# A nanobody against a Paenibacillus HEPN domain-containing protein

Let's begin with a tyrosine. It sits on a helix of our target, a HEPN domain-containing protein from Paenibacillus, and all three CDR loops of our nanobody gather around it.

Here is the target: MVEIKERLLVLKMHEDVCYSICLYMLQCETMACEAAKAALYNLMKCDSFFVEDSHTKSILLRKESMKCALQLVKLKS

And the starting nanobody: QVQLVESGGGLVQAGGSLRLSCAASGSLSSAAIMGWYRQAPGKQRELVAAILRDGITGYADSVKGRFTLSRDNAKNTVYLQMNSLKPEDTAVYYCNVKQGRLYWGQGTQVTVSS

This is the structural model for those sequences.
Amino acid sequence: MVEIKERLLVLKMHEDVCYSICLYMLQCETMACEAAKAALYNLMKCDSFFVEDSHTKSILLRKESMKCALQLVKLKS
Amino acid sequence: QVQLVESGGGLVQAGGSLRLSCAASGSLSSAAIMGWYRQAPGKQRELVAAILRDGITGYADSVKGRFTLSRDNAKNTVYLQMNSLKPEDTAVYYCNVKQGRLYWGQGTQVTVSS
Repeated sequence: MVEIKERLLVLKMHEDVCYSICLYMLQCETMACEAAKAALYNLMKCDSFFVEDSHTKSILLRKESMKCALQLVKLKS
Repeated sequence: QVQLVESGGGLVQAGGSLRLSCAASGSLSSAAIMGWYRQAPGKQRELVAAILRDGITGYADSVKGRFTLSRDNAKNTVYLQMNSLKPEDTAVYYCNVKQGRLYWGQGTQVTVSS
């Protein structure tokens, strides 16, 4: 198990990419922040994410960011 | 500096298909996000589909299963294949690219008649 402190450092490294995807999809800073927080929270709870290599982590983060943004797009419509 | 050239819009009967394309000129970095938005009269502009450099795609629920987004990175071009078109798909479709800033195309009209 990866320790909580290390998990937070890993997620912090990906915050900007996560927010950038959410902002593109939502075109709203407030909603992008909500979606990005949701994505990072979901990954924080995913034990398997933290044992993946750097390339796989990047893919999984981008997929989760897009998923969370789309959930908010759906609620808007 | 990025310029966007949109094509493929037009008039089609319900149930028909159209293929939109958007070519981005200039230097697109490996970080670019590309996609399509649309705006129907009297409505807010809404996301249709987005595609990341590595091919990861996302679709709005209203178009999922009917529209397919793809990109050709060598040509800096994104394609939106629109099948099973409905009158509610009628809108101006805008190509949108993120490379640091957001860049918008001029839009192409898609009209779906019943």

Every structure and outcome here is computed, with each change judged by how a model rates the interface, and nothing is measured. Numbering runs sequentially along each chain, without an antibody scheme, so our tyrosine is target Y24. Substitutions are always in the nanobody, and we compare each variant with the best design so far, the reference.

## 1. D54->S

We start in CDR2, where D54 forms a salt bridge with target R62. The model suggests that D54->S leaves affinity far lower, and it cannot place the nanobody reliably. Serine has no charge to offer the arginine, which probably explains the loss.

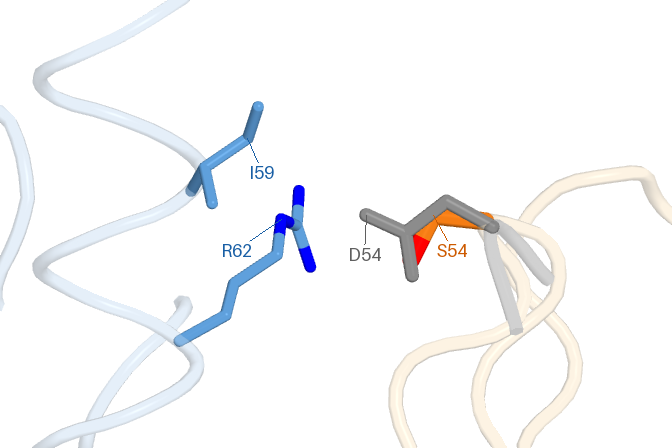
D54->S beside target I59 and R62, with the old side chain gray, the new one orange and target residues blue. Here and below, any dashes link polar atoms that lie close in one sampled model; some don't hold up in repeat predictions, and the text doesn't count them.

## 2. V97->A

V97, in CDR3, only grazes target Y24. Applied here, V97->A is predicted to be detrimental to binding. Alanine still grazes the tyrosine, but next door, N96 loses its hydrogen bond to target Q27 and trades its backbone bond with Y24 for a different one. Valine may help position its neighbor.

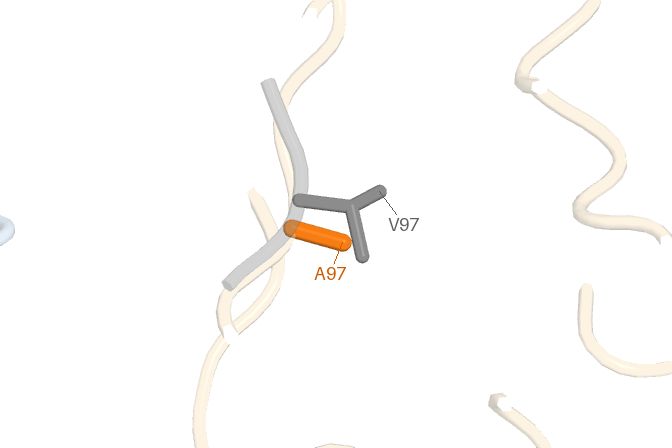
V97->A, with no target residue near enough to draw.

## 3. G58->L

G58, in CDR2, lightly brushes target M66 and L70. Against the reference, G58->L is computed to bind far more weakly, with no dependable pose. The surroundings are hydrophobic, but leucine may be too large for the gap.

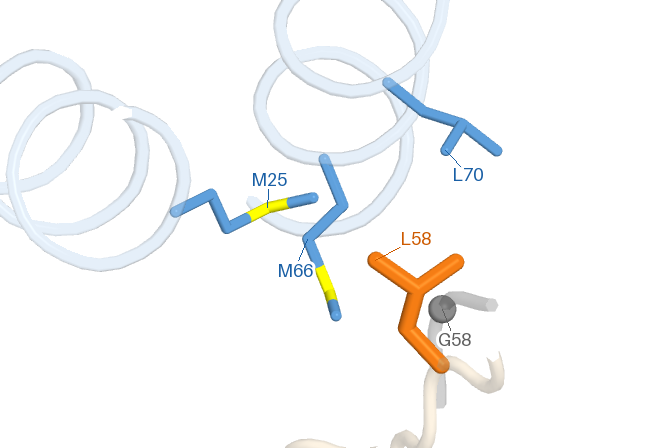
G58->L near target M25, M66 and L70.

## 4. G58->R

Now G58->R, facing the same target M66 and L70. The model again suggests much lower affinity and leaves the arrangement uncertain. Arginine likely brings both excess length and an unpaired charge into a nonpolar patch.

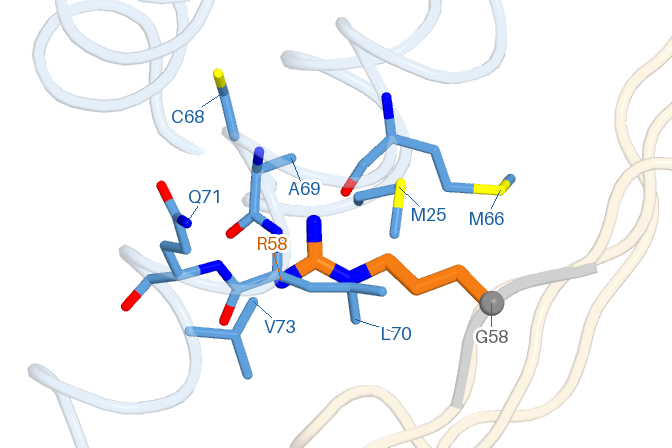
G58->R overlaid on the earlier pose, near target M25, M66, L70 and V73.

## 5. L102->N

L102, in CDR3, rests against target Y24. L102->N is predicted to be highly detrimental, and no convincing complex emerges. Perhaps a polar amide suits this spot poorly or unsettles the loop.

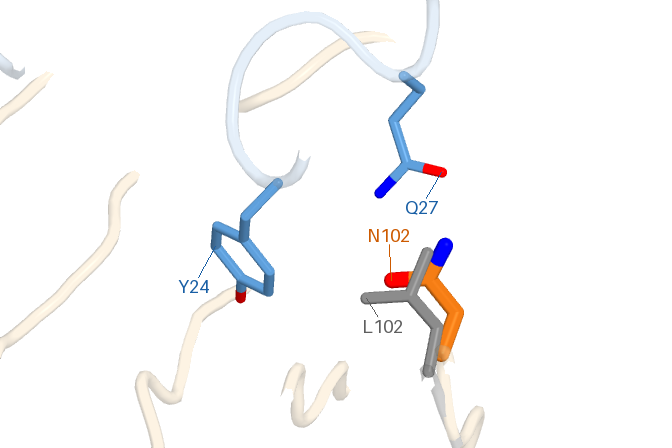
L102->N overlaid on the earlier pose, beside target Y24 and Q27.

## 6. N96->H

N96, also in CDR3, lies against target Y24, makes a backbone hydrogen bond with it, and hydrogen bonds to target Q27. N96->H versus the reference: stronger predicted binding, so we carry it forward. Histidine keeps those interactions, while the nanobody's K98 and L102 ease away from Y24. Its flat, polar ring may fit better, though the contacts don't explain the gain.

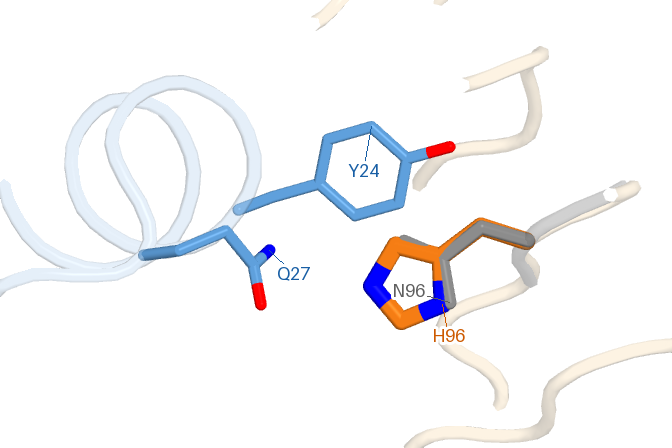
N96->H beside target Y24 and Q27.

## 7. L52->Y, D54->E and T57->V

Here CDR2 takes three substitutions. L52 nestles against target I21, R62 and M66, D54 pairs with R62, and T57 skims M66. The model suggests that together they leave affinity far lower, with no trustworthy pose. Glutamate keeps the charge but lengthens the reach, and tyrosine adds bulk; we can't single out a cause.

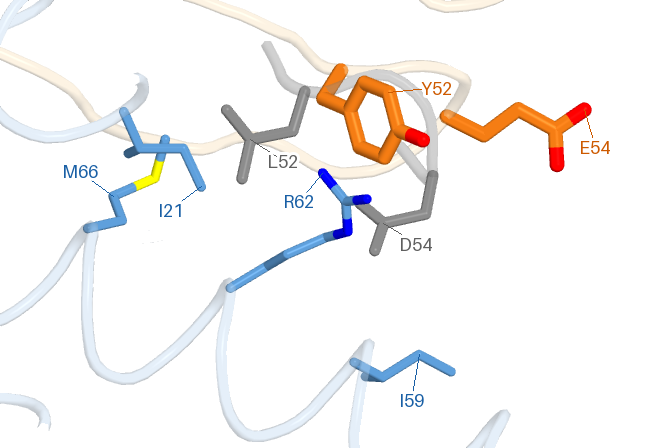
L52->Y and D54->E overlaid on the earlier pose, near target I21, I59, R62 and M66.

## 8. A50->Y

A50, in CDR2, sits against target Y24. A50->Y is predicted to harm binding severely, leaving the nanobody's position unresolved. Where a methyl group already reaches the target, a phenol ring probably has no room.

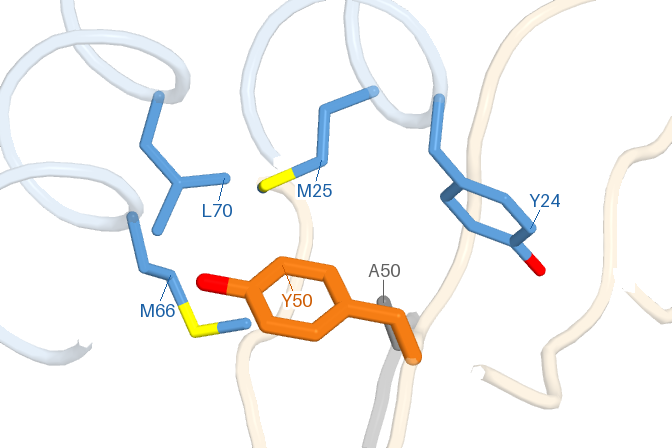
A50->Y overlaid on the earlier pose, near target Y24, M25, M66 and L70.

## 9. I33->T

In CDR1, I33 leans on target I21 and Y24. Compared with the reference, I33->T is far weaker in the prediction, and no reliable complex forms. Threonine keeps the branching but is shorter and polar, so it likely covers this hydrophobic surface poorly.

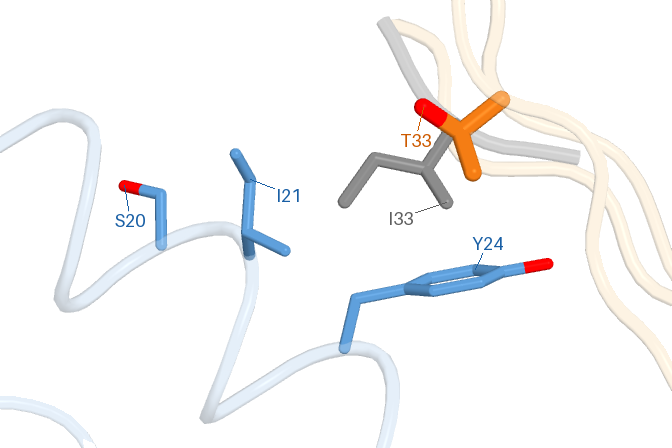
I33->T beside target S20, I21 and Y24.

## 10. L102->P

Back to L102 in CDR3, which now only brushes target Y24. The model suggests that L102->P raises affinity, and this becomes our reference. Proline has no persistent target contact, and the nanobody's Y37 loses its hydrogen bond to target Q27, so contacts don't account for the gain. Proline may stiffen the loop, which hints that asparagine's trouble here also involved loop shape.

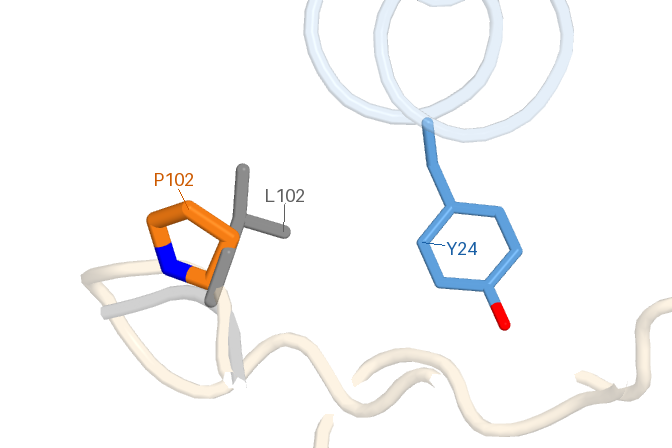
L102->P near target Y24.

## 11. G35->S, D54->V and I56->W

G35, in CDR1, makes a backbone hydrogen bond with target Y24. In CDR2, D54 pairs with target R62, and I56 touches target K63. This trio of substitutions is predicted to be very detrimental, with no settled pose. Losing the charge could suffice, although added bulk at 35 or 56 may contribute.

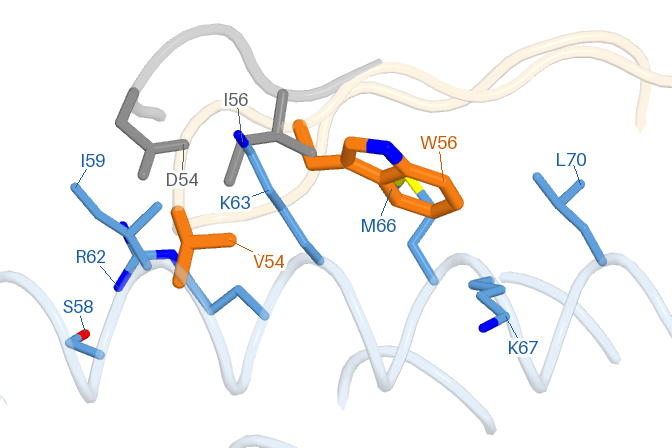
I56->W and D54->V overlaid on the earlier pose, near target I59, R62, K63 and M66.

## 12. D54->N

D54->N puts an amide in place of the carboxylate facing target R62. Against the reference, predicted binding is far weaker, and the pose is uncertain. Asparagine has nearly the shape of aspartate, so this is our clearest hint that the charge itself matters.

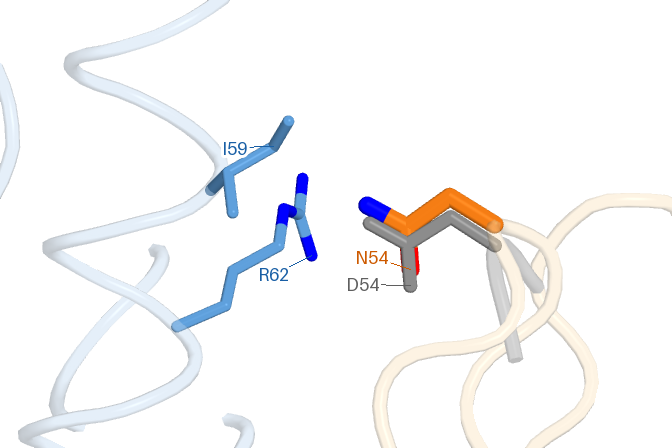
D54->N beside target I59 and R62.

## 13. A50->P, G58->T and K98->R

A50 in CDR2 and K98 in CDR3 both currently touch target Y24, while G58 in CDR2 skims target M66 and L70. The model suggests that these substitutions together leave affinity higher, and we keep all three.

P50 reaches target M25 as well as Y24, and T58 settles against M66. R98 lies along target L23 and Y24 and hydrogen bonds to Q27. Elsewhere in the nanobody, Y37 regains its bond to Q27, I56 meets M66, and H96 presses against Q27. Modest additions seem to fill gaps that larger residues overfill, but no single substitution can claim the credit.

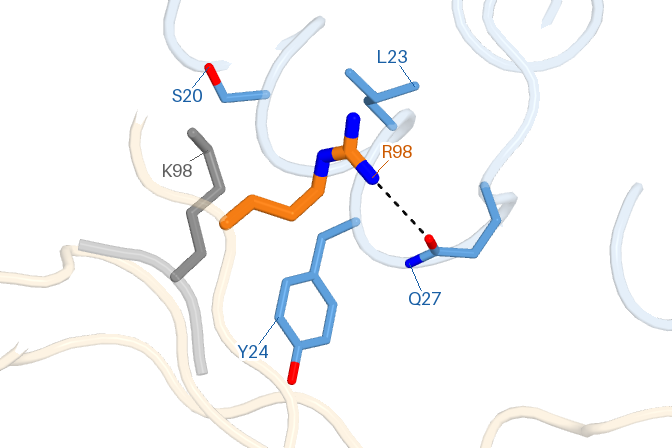
K98->R beside target S20, L23, Y24 and Q27.

## 14. M34->L

M34, in CDR1, has only slight contact with target Y24. M34->L is predicted to be roughly neutral for binding, so the reference stands. L34 makes a backbone hydrogen bond with Y24 and the nanobody's T58 reaches target M25, while H96 loses its packing against target Q27. These small shifts may cancel.

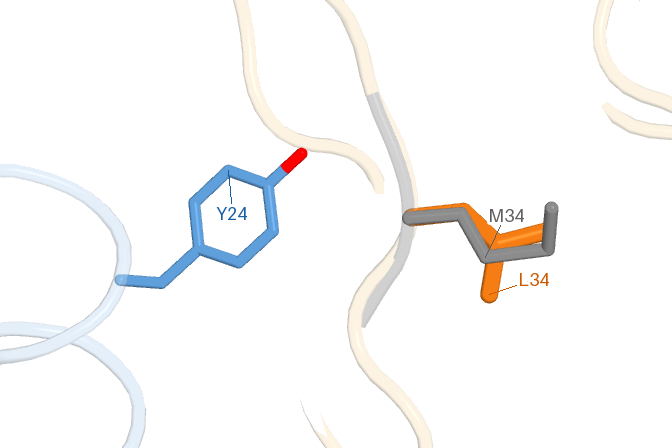
M34->L near target Y24.

## 15. P50->Y

P50, in CDR2, fits against target Y24 and M25. P50->Y versus the reference: far weaker predicted binding, without a credible pose. Tyrosine has now fared badly here in two backgrounds, which supports a limit on size.

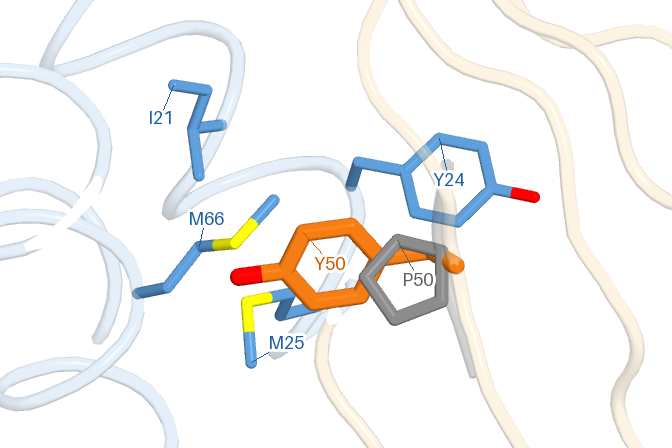
P50->Y overlaid on the earlier pose, near target I21, Y24, M25 and M66.

## 16. L52->G

L52, in CDR2, spans target I21, R62 and M66. The model suggests that L52->G lowers affinity sharply, and it finds no placement we can trust. Removing the side chain probably leaves a hollow between the target's helices and loosens the loop.

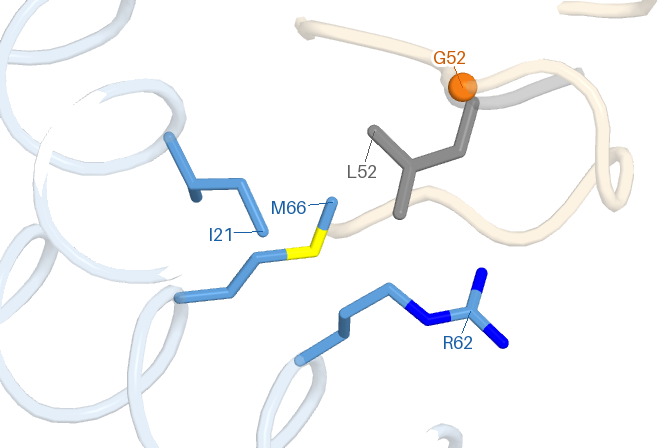
L52->G overlaid on the earlier pose, near target I21, R62 and M66.

## 17. I56->T, T58->L and R98->I

In CDR2, I56 touches target I59 and M66, and T58 also meets M66. R98, in CDR3, lies along target L23 and Y24 and bonds to Q27. Applied together, these substitutions are predicted to be highly detrimental, and the complex is poorly defined. Leucine at 58 was already costly alone, but reduced hydrophobic cover at 56 or losing arginine's hydrogen bond could also matter.

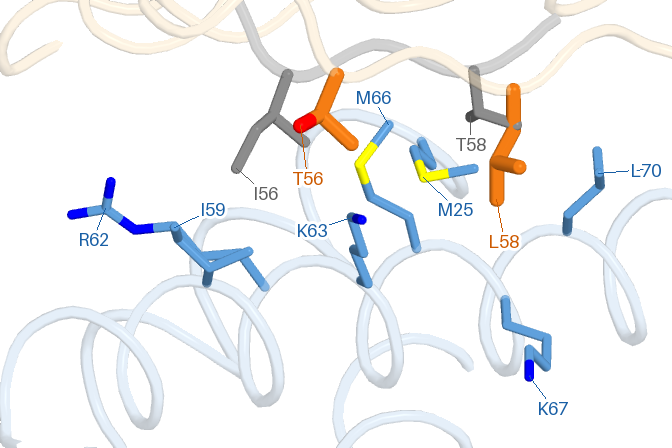
T58->L and I56->T near target M25, I59, K63, M66 and L70.

## 18. L52->D

We return to CDR2's L52, against target I21, R62 and M66. Relative to the reference, L52->D is computed to bind far more weakly. We do get a pose: aspartate touches R62 and forms a salt bridge with it, but gives up I21 and M66. The nanobody's Y37 gains packing against target Y24, and H96 loses it against Q27. An extra ion pair apparently cannot replace leucine's hydrophobic fit.

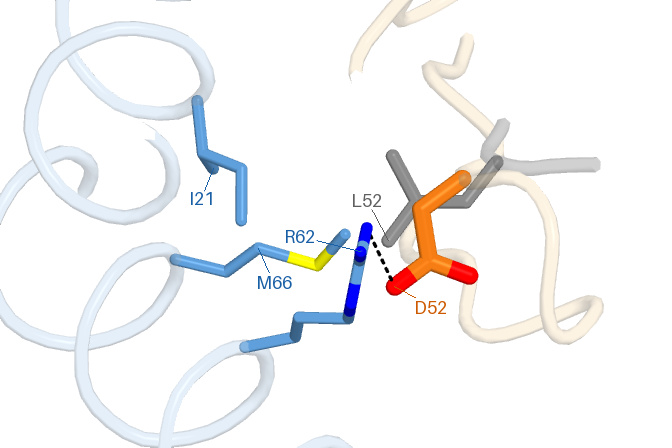
L52->D beside target I21, R62 and M66.

## What this target wants

Our best design is variant 13, carrying A50->P, G58->T, N96->H, K98->R and L102->P. Its interface is modelled with confidence, and it is predicted to bind far better than the start.

Here is its sequence: QVQLVESGGGLVQAGGSLRLSCAASGSLSSAAIMGWYRQAPGKQRELVAPILRDGITTYADSVKGRFTLSRDNAKNTVYLQMNSLKPEDTAVYYCHVRQGRPYWGQGTQVTVSS

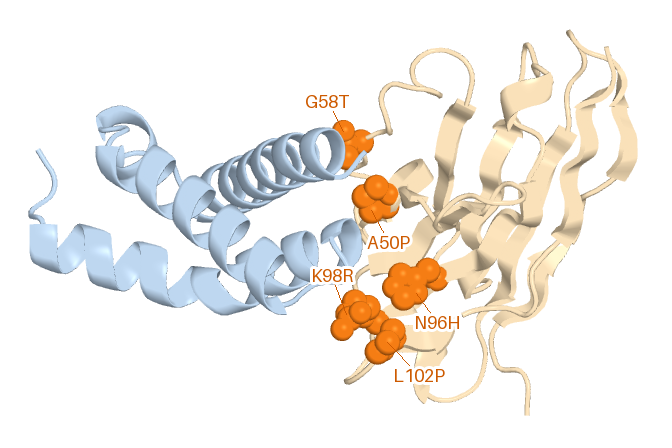
The final complex, with the target pale blue, the nanobody pale orange and side chains that differ from the start as orange spheres.

The predictions favor a close fit around target Y24: hydrophobic I33, a compact residue at 50, and a backbone hydrogen bond from G35. H96 and R98 combine packing against that tyrosine with hydrogen bonds to target Q27. Behind them, the model prefers valine to alanine at 97, and proline at 102.

Across target I21, I59 and M66, the favored design offers hydrophobic L52 and I56, with a small threonine at 58. Beside them, target R62 appears to want a negative charge at 54. The framework contributes too, though we never varied it: Y37, L47 and W104 gather around target M25 and Q27, and D61 pairs with target K74.

So the predictions advise against bulk at 50 or 58, smaller or polar residues at 33 and 52, asparagine at 102, and removing the charge at 54.